Mutating a nanobody against Gp239

The target was Gp239: MRKAELVSKLVDRVEGLSAEKASKAINGVFDIIAEALEKGDSYSHDKFGTFKVVTRAPRKGRNPKTGETIEIDAKNAVKLIVSSHLKDVVNESNK

The starting nanobody, numbered sequentially along its chain, was: QVQLQESGGGLVQAGGSLRLSCAVSGSISSFGTMGWYRQAPGKQREFVASIQGNGDIAYRDSVKGRFTISRDNAKNTVYLQMNSLKPEDTAVYYCNAQKFHIRRSPGVTNYWGQGTQVTVSS

The two are predicted to dock like this:
């Protein structure tokens, strides 16, 4: 699903919402989350998950060109940490 | 105009402890990550520890359990408590601040201190 379909579905769910306002609201949500992430803060959405930055410690890896074992330096990663609720519902039969 | 000043380095016997401090001239809450790196003579600078704005912490495996990173937002200071020091920990220790740019000009700006020498004698 791309943004245009998301906008259409949001308009259908919210009485009196225009496509223009729906589009701006969706962009605003992700801009605000990005602003939090820039400060190393996180956003938790109940029953869905948490957006946050994590640091991966240095680890062993392989150079894909040479095959040599190398130390992979620490890196930051942006993650969506999925809630236990969301994980459980995709494994629940007939619920 | 962001400035980082390390202090607390010195000479210590193996098994001893040191506490490094990094004073930041601006608000540390504006940075995505604060951290410590080190560089021994003839070696590349290596990651030691980091702390995110949300309090998430990472350590290099060789220091985990011996070193503790912390921050005091009110004092704009980051600490590295180093316990059970080994001669292999001898290095210049650098404070690092990372400002994340996601919305405009994506990337990371790194700010570095001048470094403080830690020497662990056997």

All structures and binding effects here are computed rather than measured, and they could be mistaken.

1. The S50G, Y59F, R103K variant was predicted to keep its affinity. In CDR3, R103 had formed salt bridges with E35 and E38 on a target helix. Lysine lost these and lay against the target's D31 and A34, but kept the backbone hydrogen bond to E38. The CDR2 positions 50 and 59 had only grazed the target. The starting design remained the baseline.

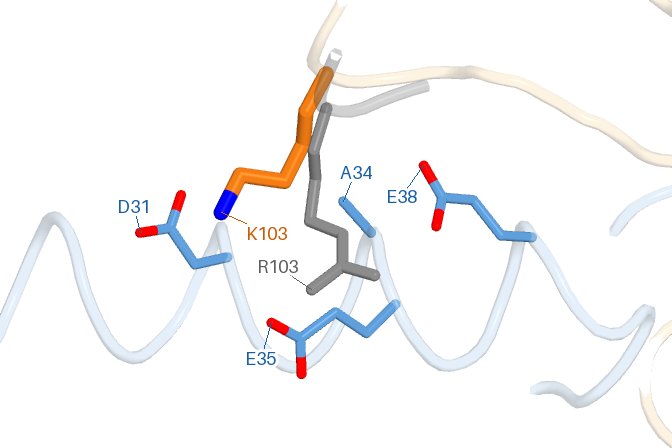
R103K beside target D31, A34, E35 and E38, with the old side chain gray, the new one orange and target residues blue. Throughout, dashed lines are the polar contacts of just the one model drawn; only those that persist from model to model count as bonds in the text.

2. Q52W was predicted to destabilize the complex and was dropped. The CDR2 glutamine had rested on V53 and hydrogen-bonded to T55, both in a target strand. Tryptophan gave no reliable pose, so I can only infer that its large, rigid ring was hard to accommodate there.

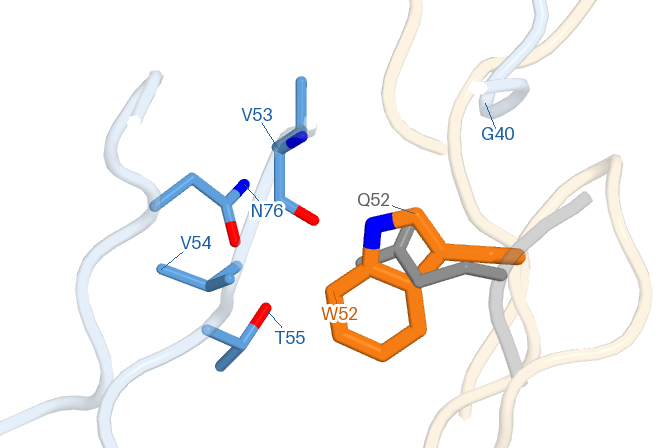
Q52W with target G40, V53, V54, T55 and N76.

3. The binder bearing Y59W, F100R and R103Y underperformed the baseline in the prediction, and could not be placed with confidence. It put a charge where F100 in CDR3 had packed against the target's E38, V53 and N76, and removed one facing the acidic helix. Either might have been costly, and neither could be separated from Y59W.

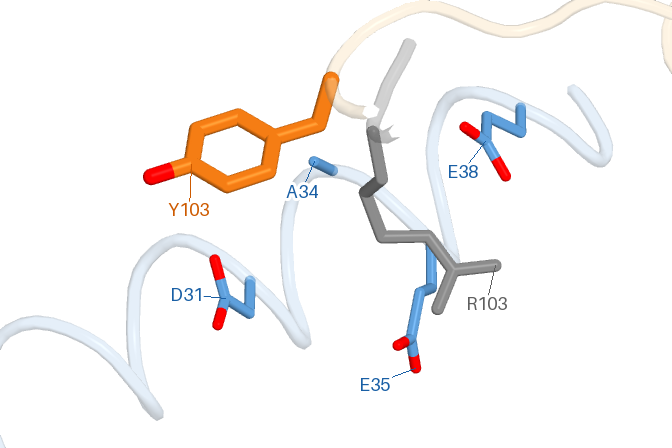
R103Y with target D31, A34, E35 and E38.

4. According to the prediction, the G32S variant bound no differently from the baseline. In CDR1, serine turned a glancing contact into a hydrogen bond with the backbone of target E38. The binder's Q52 traded packing on target V53 for a bond to its backbone, and F100 came away from E38. Gains and losses may have cancelled, and glycine stayed.

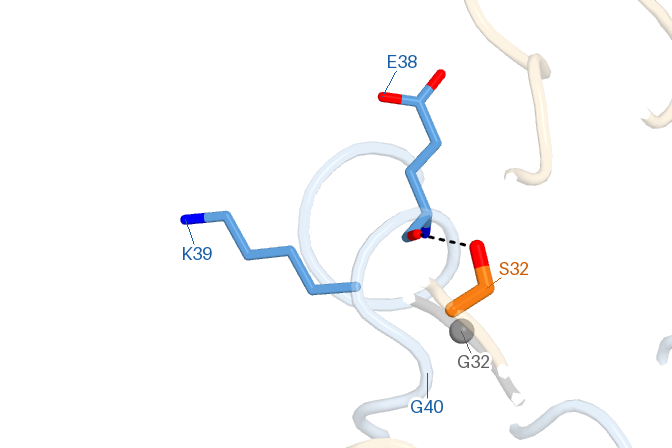
G32S with target E38, K39 and G40.

5. The T33Y, Q52A, D56W variant lost a great deal of predicted affinity. It added bulk at a CDR1 position near target T55 and N76, cut back the side chain lying on target V53, and removed the acid that paired D56 in CDR2 with target K52. With no trustworthy pose, I could not apportion the loss.

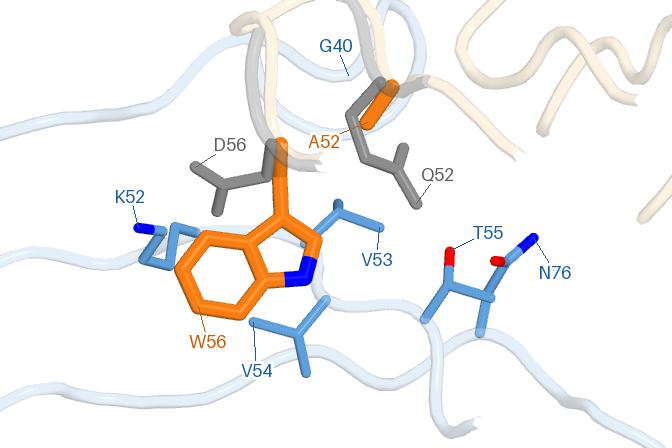
D56W and Q52A with target G40, K52, V53, V54, T55 and N76.

6. Together, T33N, D56W and Q98H were predicted to destabilize the complex severely, again leaving the pose uncertain. Q98 in CDR3 had hydrogen-bonded to target N76, which histidine might not reproduce. D56W was common to this variant and the previous one, casting suspicion on the loss of its salt bridge, though it was never tested alone.

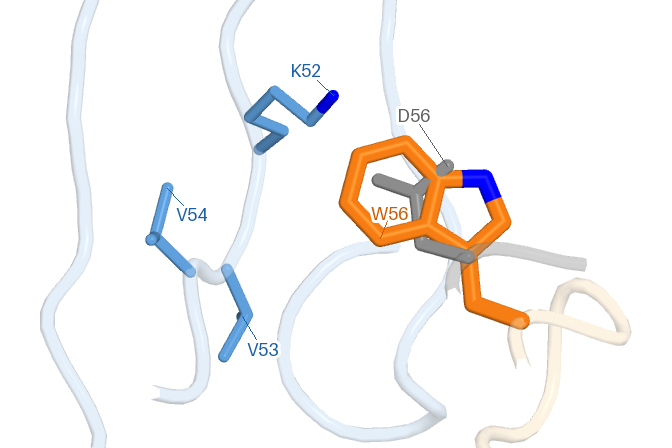
D56W with target K52, V53 and V54.

7. The binder bearing S29A performed like the baseline in the prediction. This CDR1 residue only brushed target K39, as serine or as alanine, so the hydroxyl apparently contributed little. The starting design was still the baseline.

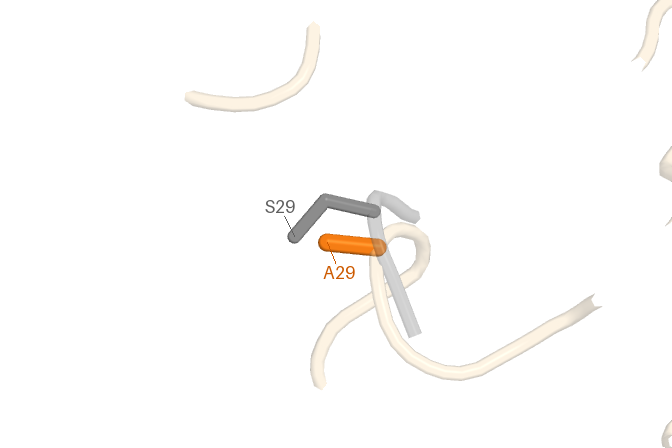
S29A, with no target residue near enough to be drawn.

8. The Q52L variant was predicted to bind better than the baseline, and replaced it. Leucine gave up the hydrogen bond to target T55 but packed against both V53 and V54, while the binder's F100 lost contact with target N76. Set beside the tryptophan result, this suggested that the valine patch suits a hydrophobic side chain of moderate size.

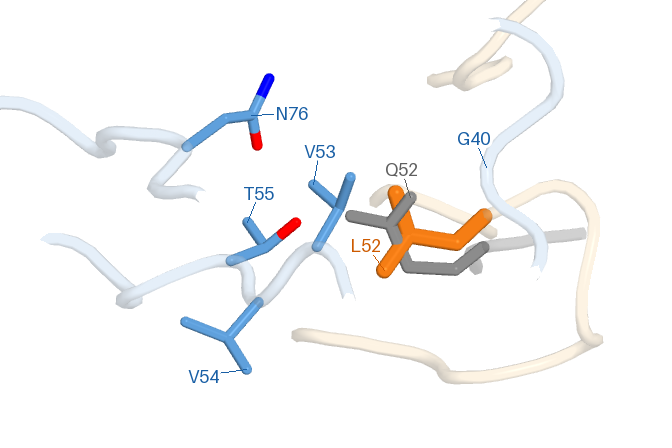
Q52L with target G40, V53, V54, T55 and N76.

9. The R103F variant lost predicted affinity and was set aside. Phenylalanine lay against target D31 and A34, but without the salt bridge or backbone hydrogen bond that arginine had made to E38. Lysine had been tolerated in the first variant without salt bridges, so the backbone bond, or simply a flexible cation near an acidic helix, may have mattered more than any particular ion pair.

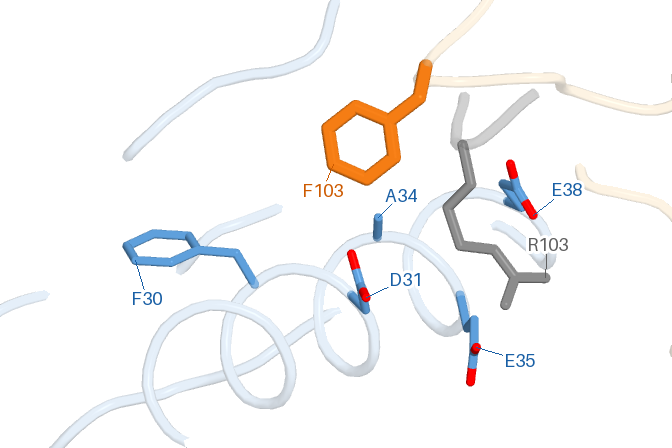
R103F with target F30, D31, A34, E35 and E38.

10. T33N, V108T and N110H together stabilized the modelled complex, and this variant became the baseline. Where threonine had barely reached target N76, the asparagine amide hydrogen-bonded to both T55 and N76, and the binder's F100 regained its packing on N76. The CDR3 positions 108 and 110 made no steady contact before or after. N33 was the visible change, but the gain belonged to the set.

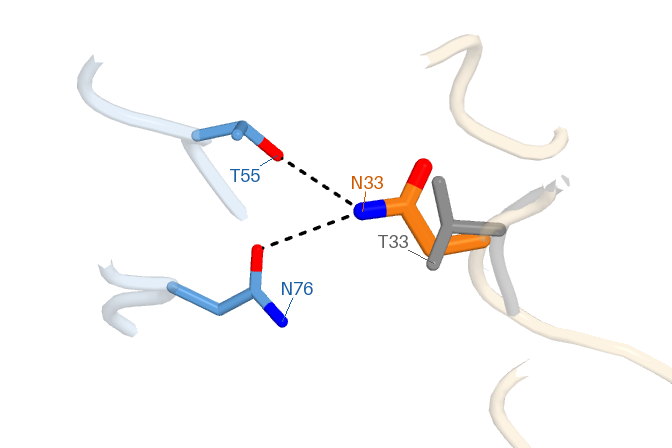
T33N with target T55 and N76.

11. The binder bearing F100Y underperformed the baseline in the prediction, so phenylalanine stayed. Tyrosine still packed on target E38 and V53, and it hydrogen-bonded to N76. However, the binder's N33 lost its bonds to target T55 and N76, and L52 came off target V54. The extra hydroxyl seemed to disturb a closely fitted group of side chains.

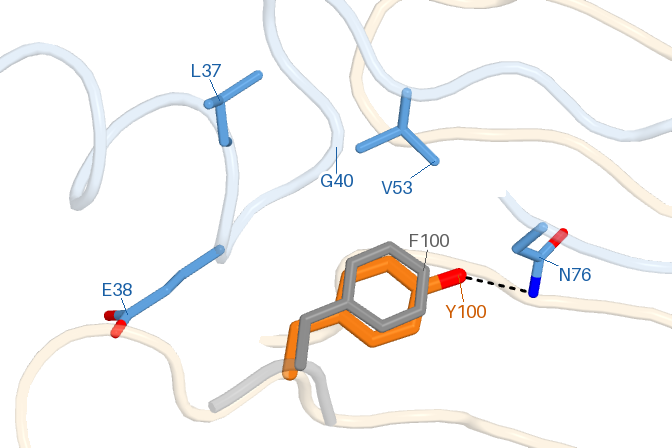
F100Y with target L37, E38, G40, V53 and N76.

12. According to the prediction, the I57T, R104D, S105G variant bound no differently from the baseline, and it was not kept. Neither position 57 in CDR2 nor 104 and 105 in CDR3 made steady contact with the target, which may explain why even a charge reversal was tolerated. The binder's I102 lost its packing on target A34 at no evident cost.

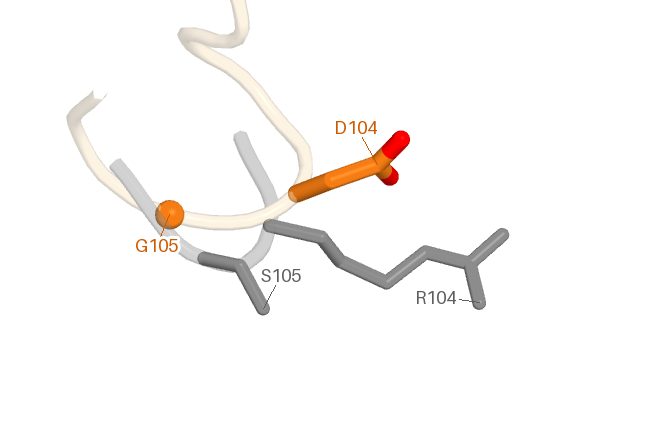
R104D and S105G, with no target residue near enough to be drawn.

13. The R104D, S105G, P106K variant gained predicted affinity and became the baseline. None of these CDR3 residues held a contact with the target, but the neighbouring R103 gained packing on target E38, while I102 again left A34. Replacing the proline may have let the loop settle differently. The contacts explained little, though, and the previous variant also carried I57T, so P106K was not isolated.

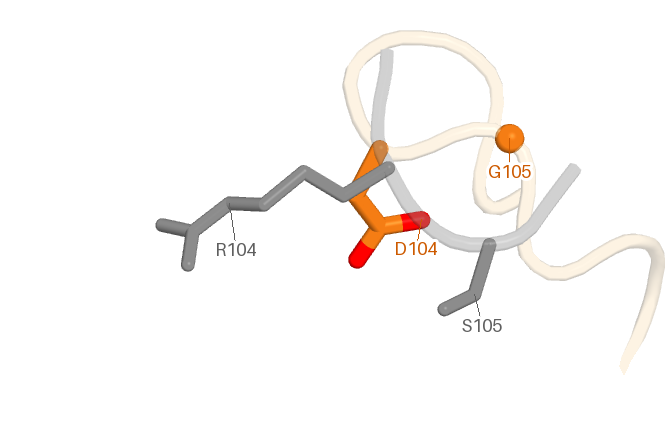
R104D and S105G, shown without target residues because none lies close enough.

14. F31D was predicted to destabilize the complex severely and was rejected. The CDR1 phenylalanine had only skimmed target E38 and K39, and aspartate made no steady contact. Yet the binder's G32 lost its backbone hydrogen bond to E38, and N33 lost its bonds to target T55 and N76. The ring may have supported the loop's shape, and an acid near E38 may also have been repelled.

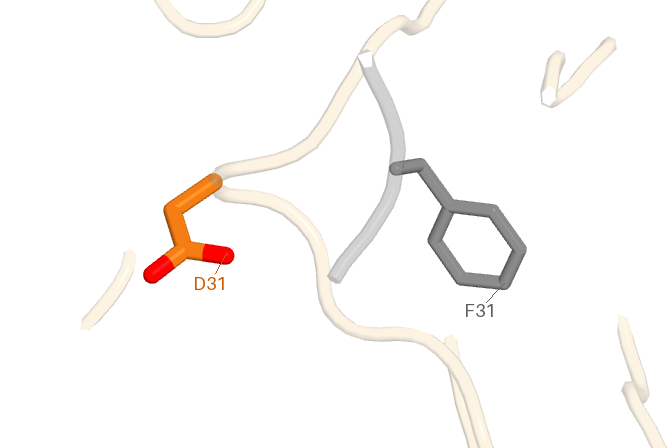
F31D, with the old binder laid onto the new pose and no target residue near enough to be drawn.

15. The binder bearing F31H, A58V and F100Y fell far below the baseline in the prediction, with no dependable pose. F100Y had already been unfavorable alone. This variant also replaced F31 again and enlarged A58, a CDR2 residue lying against target T55, so the damage could have had several sources.

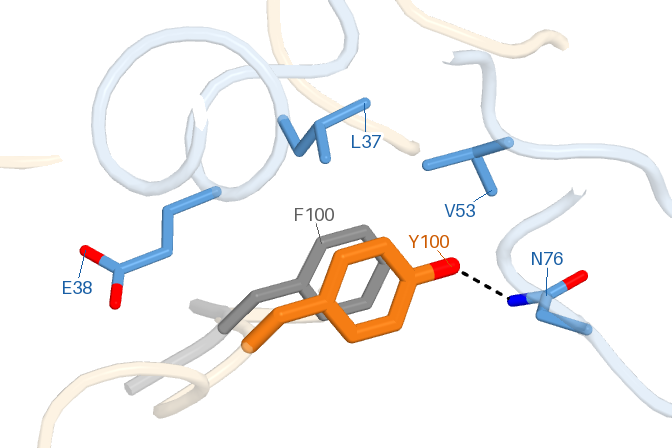
F100Y with target L37, E38, V53 and N76.

16. The H101Y variant was predicted to bind much as the baseline did, and was not retained. Although it sat between the CDR3 contact residues F100 and I102, either ring only grazed target E38, which probably left little to gain or lose.

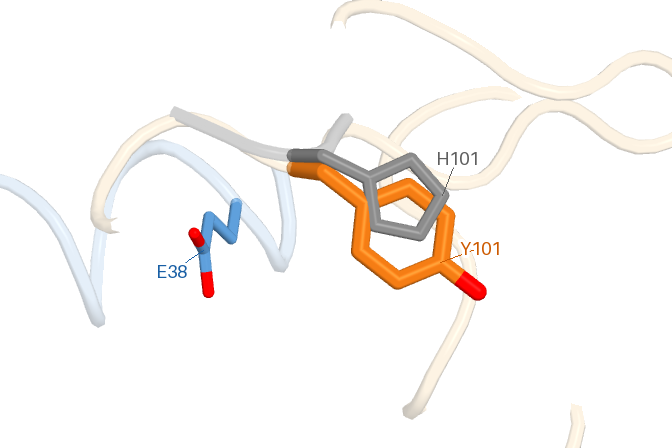
H101Y with target E38.

17. The N33S variant kept its predicted affinity. The shorter serine made no steady contact, giving up the hydrogen bonds to target T55 and N76. Those bonds therefore looked dispensable, which argued against crediting them with the gain in variant 10, or blaming their loss alone in variants 11 and 14. Asparagine stayed in the baseline.

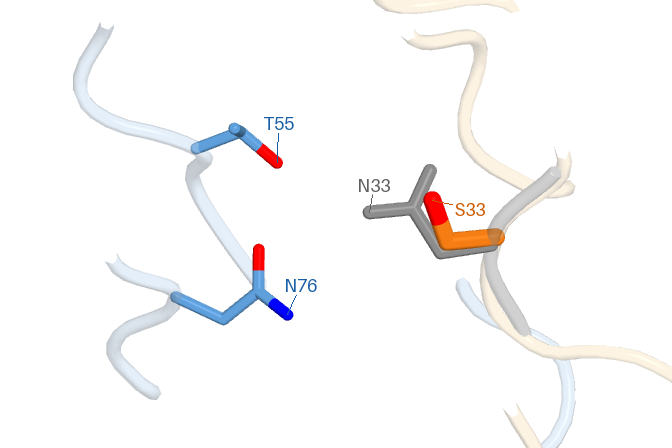
N33S with target T55 and N76.

18. R103K, this time alone, left the modelled complex about as stable as before. Lysine kept the salt bridge to target E35 and the backbone hydrogen bond to E38, while its packing shifted from A34 and E38 toward D31. Either long, basic side chain seemed to suit this helix, and arginine was retained.

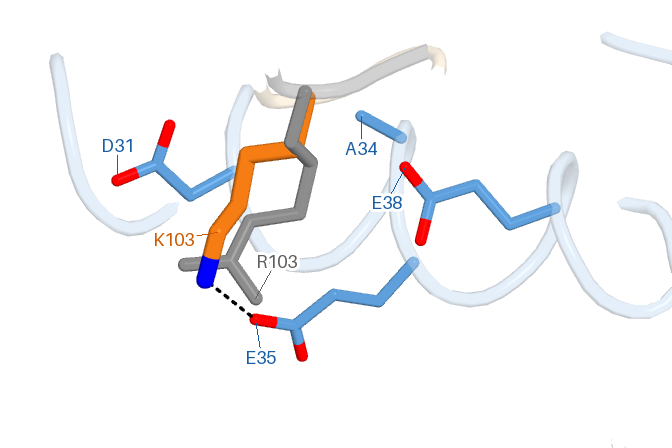
R103K with target D31, A34, E35 and E38.

19. The binder bearing N33D, L52M and I102R fell far short of the baseline in the prediction and had no credible pose. It put an acid beside target T55 and N76, a more flexible chain on V53 and V54, and a charge where I102 had packed on L37 and E38. Arginine seemed a poor match for that leucine, but the individual effects were unresolved.

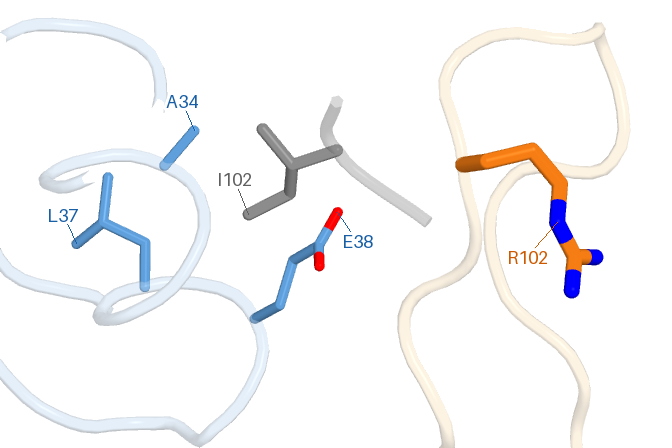
I102R, with the variant laid onto the earlier design's pose, beside target A34, L37 and E38.

The best design was variant 13, carrying T33N, Q52L, R104D, S105G, P106K, V108T and N110H. It was predicted to bind far better than the starting nanobody, with moderate confidence in the modelled interface.

Its sequence was: QVQLQESGGGLVQAGGSLRLSCAVSGSISSFGNMGWYRQAPGKQREFVASILGNGDIAYRDSVKGRFTISRDNAKNTVYLQMNSLKPEDTAVYYCNAQKFHIRDGKGTTHYWGQGTQVTVSS

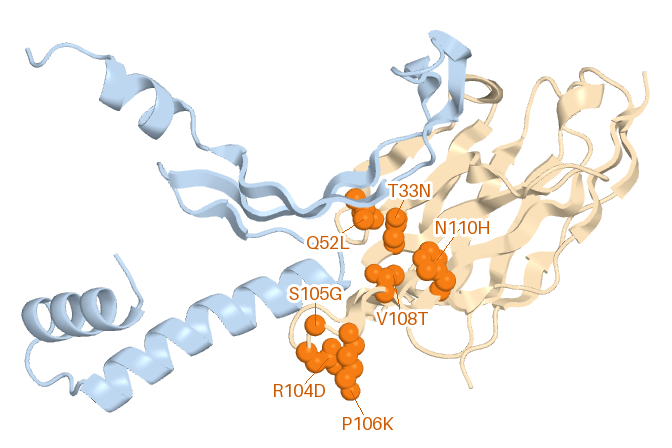
The final complex, with the target pale blue, the binder pale orange and the side chains that differ from the start as orange spheres.

Overall, the predictions favored a snug hydrophobic centre bordered by polar contacts. On the target's strands, they preferred leucine at binder position 52, against V53 and V54, and phenylalanine at 100, bridging V53, N76 and the helix residue E38. Along the helix, the binder's I102 covered target L37, and position 103 suited arginine or lysine facing the acidic surface. Target E38 also took hydrogen bonds from the binder backbone at 32, 102 and 103. The binder's F31 appeared worth keeping despite its slight contact, while either asparagine or serine served at 33.

Other contacts persisted without being tested singly: binder D56 with target K52, R60 with E71, Q98 with N76, N54 with the backbone of G40, A58 with T55, and framework F47 with T55, P58 and A74. The binder's E46 lay near the like-charged target E71, a possible liability that went unexplored.

The predictions disfavored tryptophan at binder position 52, tyrosine at 100, phenylalanine at 103 and aspartate at 31. Combinations that removed D56 or put a charge at 100 or 102 also fared poorly, with the cause less certain. Extra hydrogen bonds were no guarantee of better predicted binding, and the CDR3 stretch beyond 103 accepted considerable change without steadily touching the target.